The target is a DUF2239 domain-containing protein from Pseudomonadota.

Target sequence: MPSPTHPPETTHHPAASSRGIRLLDRHWAWLDAQPIGAGATLRRLVERARRDIDGCYRKAAAKEACYFHMRDAAGDRPQFEEAARALFADDYPRLRQCIAAWPDDVRTRIEAMLATADGAA

Starting binder: PSPDFRFFAAMQLVVSRILRGEITLEEIAEMLKPVVTPANRAEARRQLDDAGLDDEEIDRILA

Predicted complex (target, then binder):
Amino acid sequence: MPSPTHPPETTHHPAASSRGIRLLDRHWAWLDAQPIGAGATLRRLVERARRDIDGCYRKAAAKEACYFHMRDAAGDRPQFEEAARALFADDYPRLRQCIAAWPDDVRTRIEAMLATADGAA
Amino acid sequence: PSPDFRFFAAMQLVVSRILRGEITLEEIAEMLKPVVTPANRAEARRQLDDAGLDDEEIDRILA
Repeated sequence: MPSPTHPPETTHHPAASSRGIRLLDRHWAWLDAQPIGAGATLRRLVERARRDIDGCYRKAAAKEACYFHMRDAAGDRPQFEEAARALFADDYPRLRQCIAAWPDDVRTRIEAMLATADGAA
Repeated sequence: PSPDFRFFAAMQLVVSRILRGEITLEEIAEMLKPVVTPANRAEARRQLDDAGLDDEEIDRILA
């Protein structure tokens, strides 16, 4: 029963793929305020996200993988917690500072994982 | 690792996986159960709300 503000589409001229979705009230308020209307705004935002989704999701996934590598390889070393906080904050100068004393192979793998997150391409 | 760090890391992972659409409410609850305490419960709620979950979903997670 959770269709929030929009009735089901059953018999008028909507696209055949029309479906109800729930959004938060603040999402509807913002969408309804847009000059081109909520539907066109949402389609534009989804299309933009579709084009950028690989890079954005790849970066987030690579950061998570980097965190697990750091935990597995250096979780008991000094400054591990500060390094992880720097990683999650995208503060790479601080991250490099925190891991400076870690073994070279561990640090090299971290740098490689960060470069992959940026998509090198 | 410190209890504050365990909470921080779990929340970062949860929010990242919500962003990527790669986690369920049940999995969020399992990840947060060992780290949420009365002292940080309000902050957990705030971050889940910022991630787009509604009050019913957050209540189920933090039950």

All structures and binding changes here are computed predictions, not measurements.

## Design 1: F5N, R17W

In the binder's first helix, F5 rests against target Y67, F80, E81, A84 and R85, and R17 forms a salt bridge with target E64. With F5N and R17W, the binder is predicted to bind far more weakly than its parent, the starting design. No reliable pose emerges, plausibly because an aromatic contact and a charge pair disappear together.

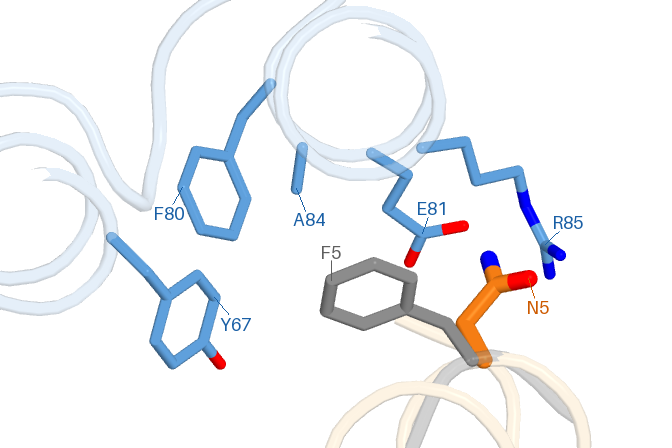
F5N overlaid on the parent's pose near Y67, F80 and R85, with the old side chain gray, the new one orange and target residues blue. Here and below, any dashes link polar atoms that lie close in one sampled model; the text goes by what most predictions agree on, which may be fewer bonds.

## Design 2: L19F, D50E

Binder L19, in helix 1, makes a backbone hydrogen bond to target Y57, while D50, in helix 3, grazes target R26. Predicted affinity with L19F and D50E is higher, and this becomes the parent. F19 lies against target C56, Y57 and A60, E50 stays marginal, and binder D54 loses its salt bridge to target R22. The ring's added packing is the likelier cause, though untested alone.

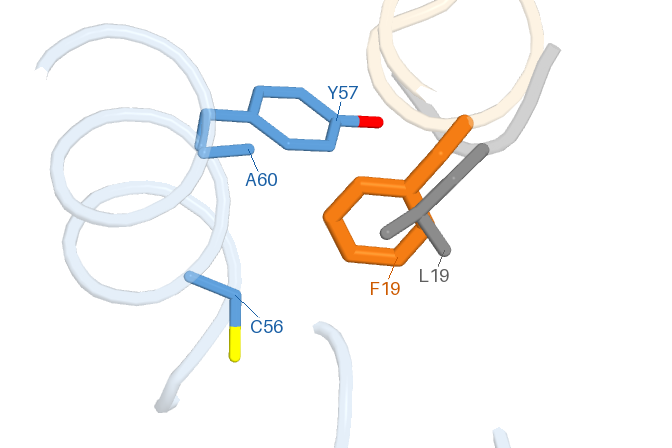
L19F beside target C56, Y57 and A60.

## Design 3: F8M, R17A, E50K

Binder F8, in helix 1, contacts target R85 and F88; R17 pairs with target E64, and E50 brushes target R26. For the F8M, R17A, E50K variant, the modelled interface binds worse. M8 keeps both neighbors and K50 remains peripheral, but A17 loses the salt bridge. Binder S2 also drops a hydrogen bond to target E81. These losses may outweigh the return of the D54 bridge.

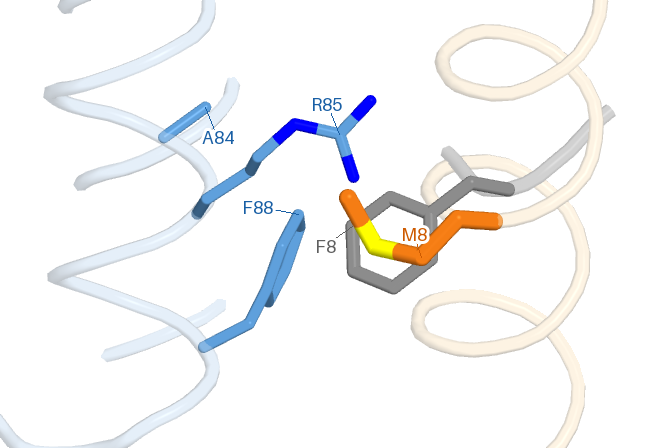
F8M beside target A84, R85 and F88.

## Design 4: Q12E, A51Q

Binder Q12, in helix 1, leans on target F88, and A51, in helix 3, has no lasting target contact. Q12E with A51Q is a predicted improvement and becomes the parent. E12 still meets F88, Q51 stays off the interface, and binder D54 regains target R22. The mutated residues' contacts do not explain the gain.

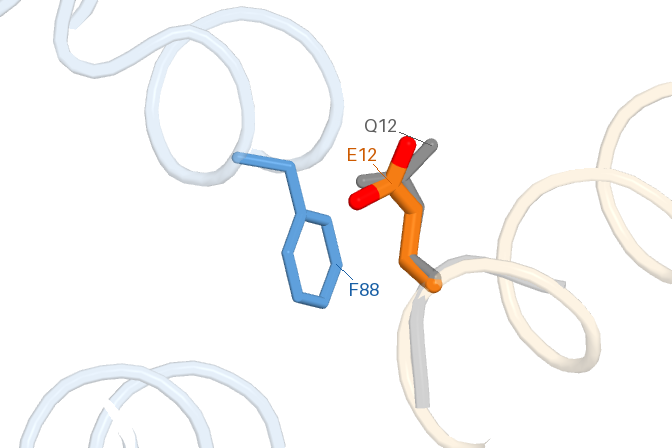
Q12E beside target F88.

## Design 5: S16E, R20K

In binder helix 1, S16 skims target A60 and E64, while R20 lies along target Y57, A60 and A61 and pairs with E64. With S16E and R20K, the binder is expected to bind far more weakly than the parent. Its placement is uncertain. Lysine keeps the charge but lacks arginine's broad, flat end group, and E16 may be unwelcome near the acidic E64.

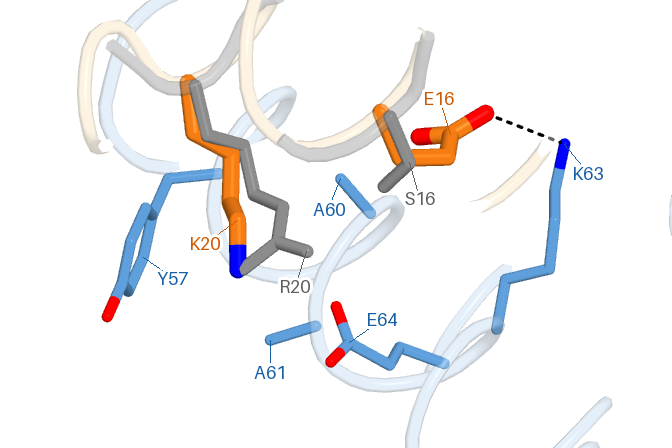
R20K and S16E near target Y57, A60, K63 and E64.

## Design 6: E12D, D54L

Binder E12 contacts target F88, and D54, in a loop, bridges to target R22. Computed affinity with E12D and D54L is much lower. D12 still reaches F88, and L54 touches R22 without a charge pair. Design 2 improved despite losing that bridge, so aspartate's shorter reach and poorer fit in helices may also matter.

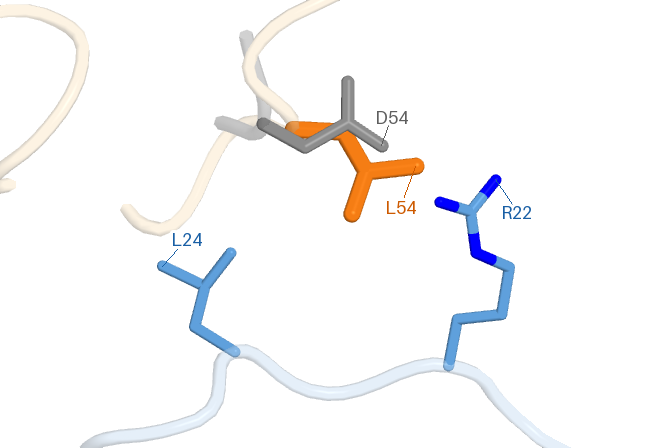
D54L near target R22 and L24.

## Design 7: F5V, L13K

Binder F5 sits against target F80, E81 and A84, and L13, also in helix 1, against target E64, Y67 and F68. For the F5V, L13K variant, predicted binding is far worse, with no dependable pose. Valine probably covers too little of the F5 site, while lysine brings a charge to a largely aromatic surface.

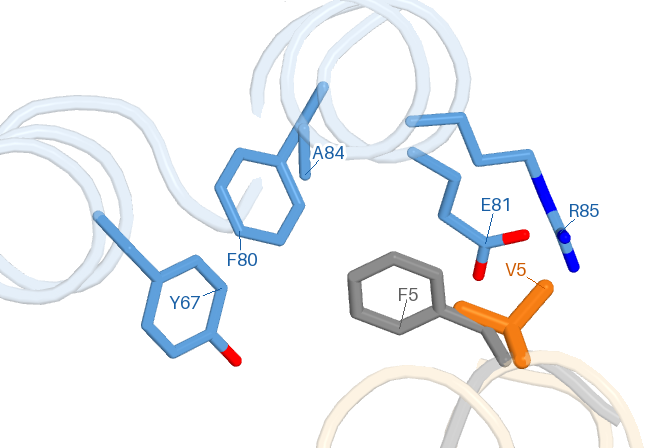
F5V overlaid on the parent's pose near target Y67, F80 and A84.

## Design 8: P1M, V15K, Q47L

The binder's N-terminal P1 only grazes target E81; V15 in helix 1 and Q47 in helix 3 make no sustained target contact. P1M, V15K and Q47L together are a predicted improvement and give the new parent. M1 settles against target F80, and binder F5 again contacts target R85. Methionine may extend the hydrophobic patch around F5, although K15 and L47, still off the interface, could contribute indirectly.

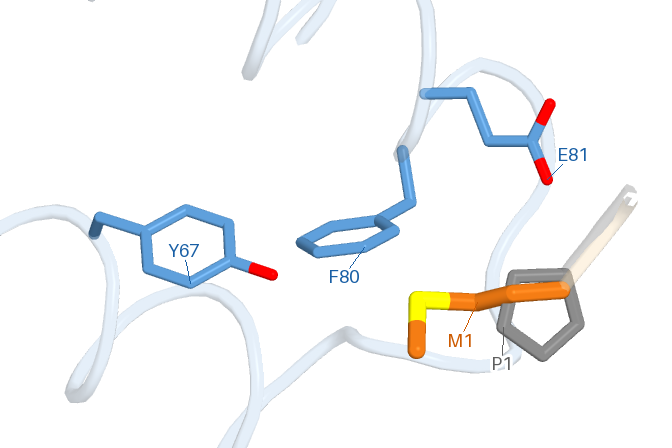
P1M near target Y67, F80 and E81.

## Design 9: F5Y, D49E

Binder F5 contacts target F80, E81, A84 and R85. D49, in helix 3, holds target R26 through a salt bridge and a backbone hydrogen bond. With F5Y and D49E, the binder is predicted to bind more weakly. Y5 gains a hydrogen bond to target Y67 but leaves R85, and E49 keeps only the backbone bond. The new hydrogen bond apparently cannot offset these losses.

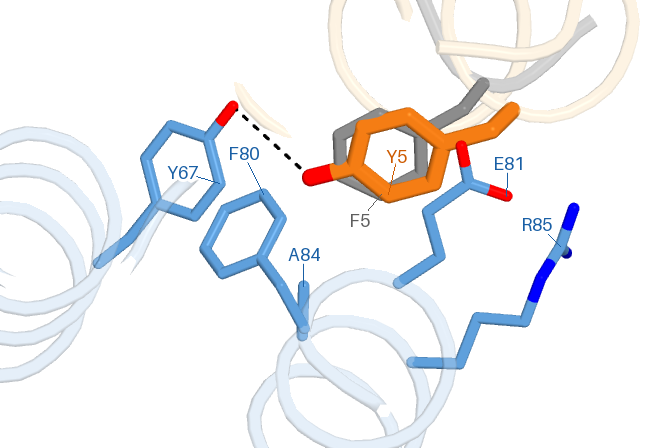
F5Y among target Y67, F80, A84 and R85.

## Design 10: D4W, F5G

Binder D4, in helix 1, brushes target R85, next to F5 in its site at target F80 and A84. Modelled affinity with D4W and F5G is much lower. W4 and G5 only skim target E81 and R85, though binder M1 picks up E81 and binder A9 meets target Y67. A neighboring ring seems no substitute for F5, and glycine may also loosen the helix.

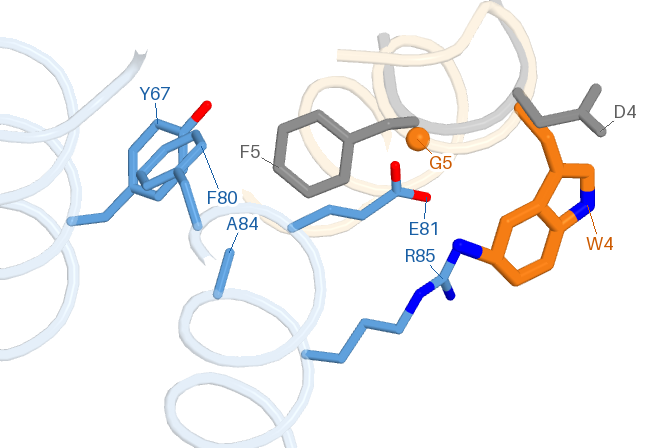
F5G and D4W near target F80, E81 and R85.

## Design 11: L13G, R20E

Binder L13 covers target E64, Y67 and F68, and R20 spans target Y57, A60 and A61 while pairing with E64. For the L13G, R20E variant, the interface is predicted to bind far worse, and no convincing pose is found. Glycine removes a packing side chain, and glutamate would likely repel E64.

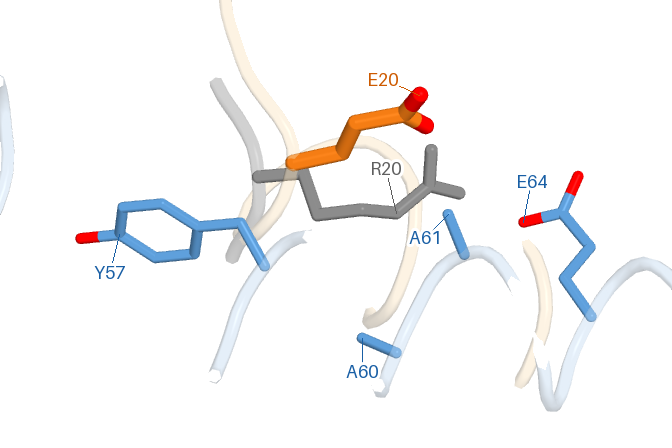
R20E overlaid on the parent's pose near target Y57, A61 and E64.

## Design 12: S16E, R20S, L53Q

Binder S16 sits at the edge of target A60 and E64, R20 bridges to E64, and loop residue L53 grazes target L24. S16E, R20S and L53Q together are a large predicted setback. E16 forms a salt bridge with target K63 and Q53 stays marginal, but S20 retains only target Y57. Binder F19 slips off Y57 and A60, and S2 loses a hydrogen bond to target E81. The new bridge and added packing near target Y67 and F88 seem poor compensation.

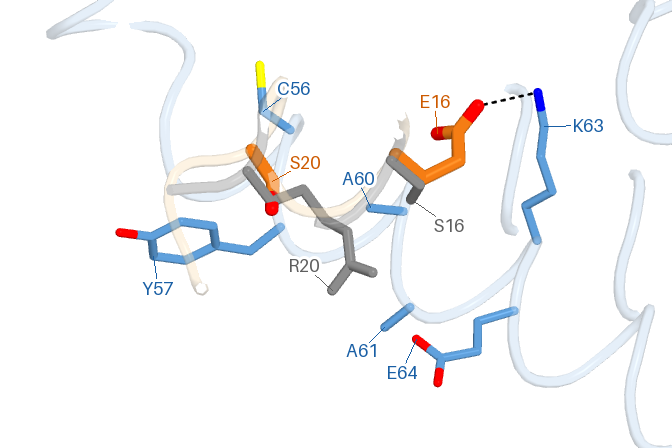
R20S and S16E near target Y57, A60, K63 and E64.

## Design 13: F19M, R20L

Binder F19 contacts target C56, Y57 and A60, alongside R20 and its bridge to target E64. With F19M and R20L, the binder is expected to bind far more weakly. M19 keeps only Y57. L20 preserves arginine's packing partners but not the bridge, although binder R17 now rests against E64. Either the lost ring or the lost charge could be responsible.

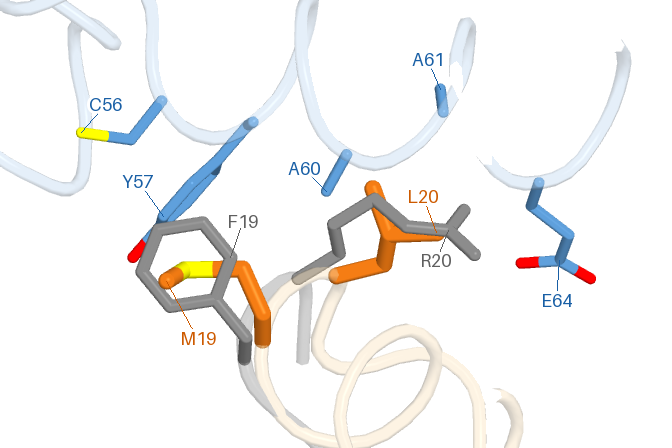
R20L and F19M near target C56, Y57, A60 and E64.

## Design 14: F5Y, F19M

Binder F5 occupies the target's F80, E81, A84 and R85 site, and F19 covers target C56, Y57 and A60. Predicted affinity with F5Y and F19M is much lower. Y5 again trades target R85 for a hydrogen bond to target Y67, and M19 misses A60. The drop exceeds that of design 9, which shares F5Y, suggesting that F19M costs more than D49E.

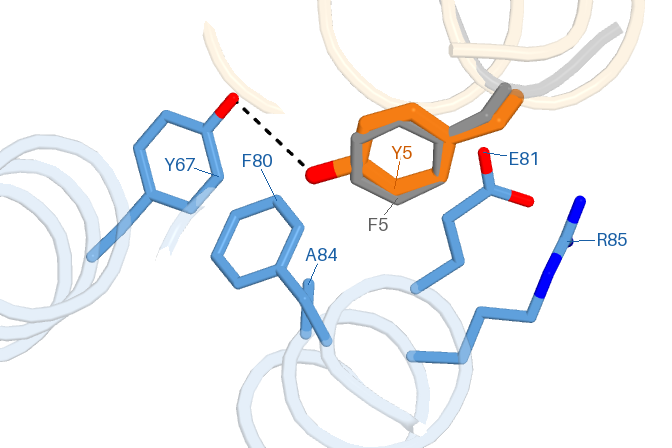
F5Y near target Y67, F80, E81 and R85.

## Design 15: S2Q, F5E

Binder S2, in the N-terminal loop, hydrogen bonds to target E81, which F5 also touches along with target F80, A84 and R85. For the S2Q, F5E variant, computed binding is far worse. Q2 lets go, E5 presses its negative charge toward E81, and binder M1 leaves F80. Repulsion and lost packing probably combine.

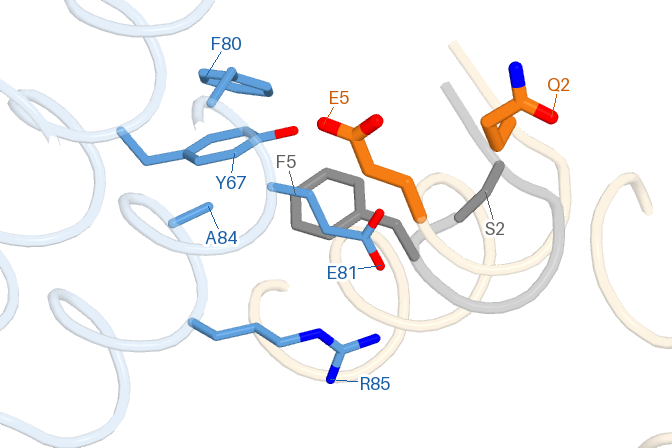
F5E and S2Q near target F80, E81 and R85.

## Design 16: S2E, R17S, F19Q

Binder S2 bonds to target E81, R17 pairs with target E64, and F19 rests on target C56, Y57 and A60. S2E, R17S and F19Q together are a large predicted setback. E2 keeps a backbone bond to E81, but S17 and Q19 hardly reach their partners, and binder M1 leaves target F80. The loss is probably spread along the helix.

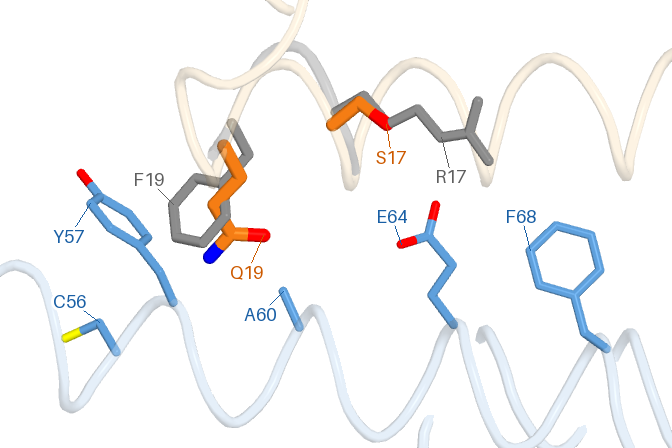
F19Q and R17S near target Y57, A60 and E64.

## Design 17: F5E, L13I, D49Q

Binder F5 lies between target F80 and R85, L13 contacts target E64, Y67 and F68, and D49 bridges to target R26. With F5E, L13I and D49Q, the binder is predicted to bind far more weakly. E5 pairs with R85 but crowds the like-charged target E81, I13 loses E64, and Q49 keeps only its backbone bond. A salt bridge at position 5 does not appear to replace the ring.

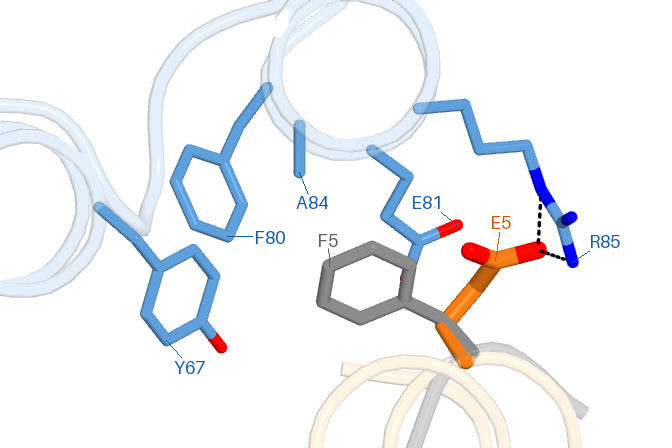
F5E near target F80, E81, A84 and R85.

## Design 18: E12Q, L13T

Binder E12 touches target F88, and L13 spans target E64, Y67 and F68. Modelled affinity with E12Q and L13T is similar, so the parent stays. Q12 keeps F88 and T13 keeps only F68, while binder R17 moves against E64 and D54 loses target R22. Position 13 seems to tolerate a smaller side chain, at least alongside Q12.

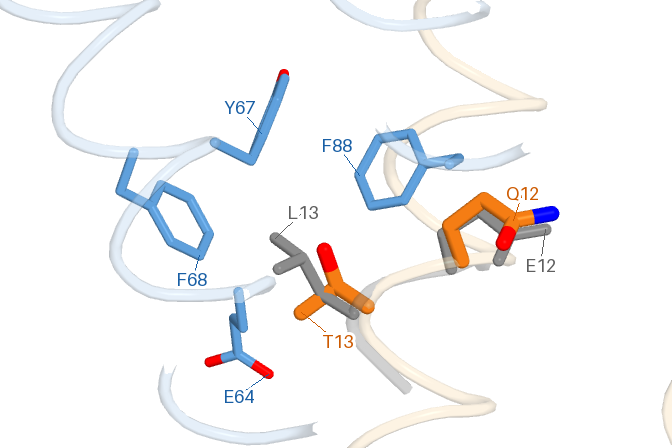
L13T and E12Q near target E64, Y67, F68 and F88.

## Design 19: S2E, F19W

Binder S2 hydrogen bonds to target E81, and F19 fits against target C56, Y57 and A60. For the S2E, F19W variant, predicted binding is far worse. E2 abandons E81 for a salt bridge with target R85, binder M1 leaves target F80, and W19 loses A60. Tryptophan may be too bulky, but the rearranged N-terminus could equally account for the drop.

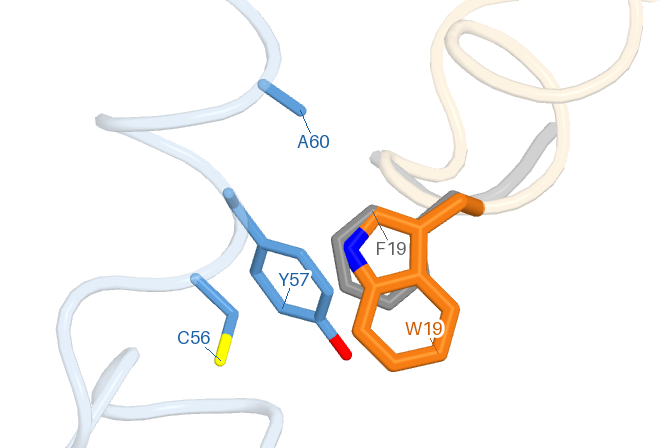
F19W beside target C56, Y57 and A60.

## What the target wants

The best binder is design 8, which carries P1M, Q12E, V15K, L19F, Q47L, D50E and A51Q. It is predicted to bind far better than the start, with a confidently modelled interface.

Final binder: MSPDFRFFAAMELVKSRIFRGEITLEEIAEMLKPVVTPANRAEARRLLDEQGLDDEEIDRILA

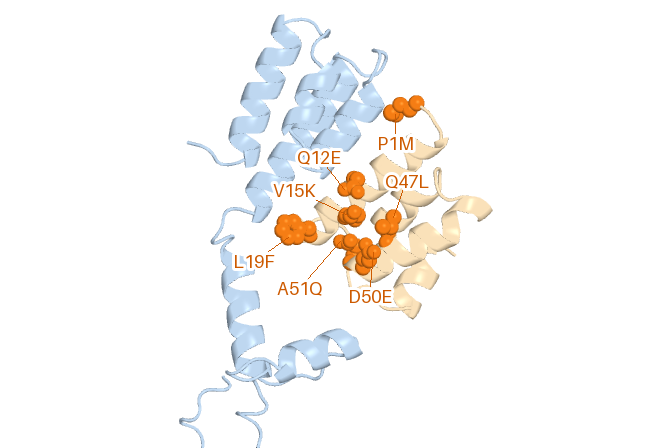
The final complex, with the target pale blue, the binder pale orange and side chains changed from the start as orange spheres.

No mutation was tested alone, so these preferences are inferred from combinations. The predictions favor a binder whose first helix carries phenylalanine at position 5, against target F80, E81, A84 and R85, and at position 19, against target C56, Y57 and A60. They also favor arginine at 20, which both packs along target Y57, A60 and A61 and pairs with target E64. Every design that replaces F5, F19 or R20 fares worse, even with similar side chains.

In support, the predictions favor binder M1 on target F80, S2 bonding to target E81, F8 on target R85 and F88, R17 pairing with target E64, and D49 pairing with target R26. Binder D54's bridge to target R22 comes and goes without tracking the outcome. There is some latitude at binder positions 12 (glutamate or glutamine, against target F88) and 13 (leucine or perhaps threonine, against target F68).

The predictions argue against glycine in the contact helix, acidic side chains facing target E64 or E81, and giving up aromatic packing for a new salt bridge or hydrogen bond.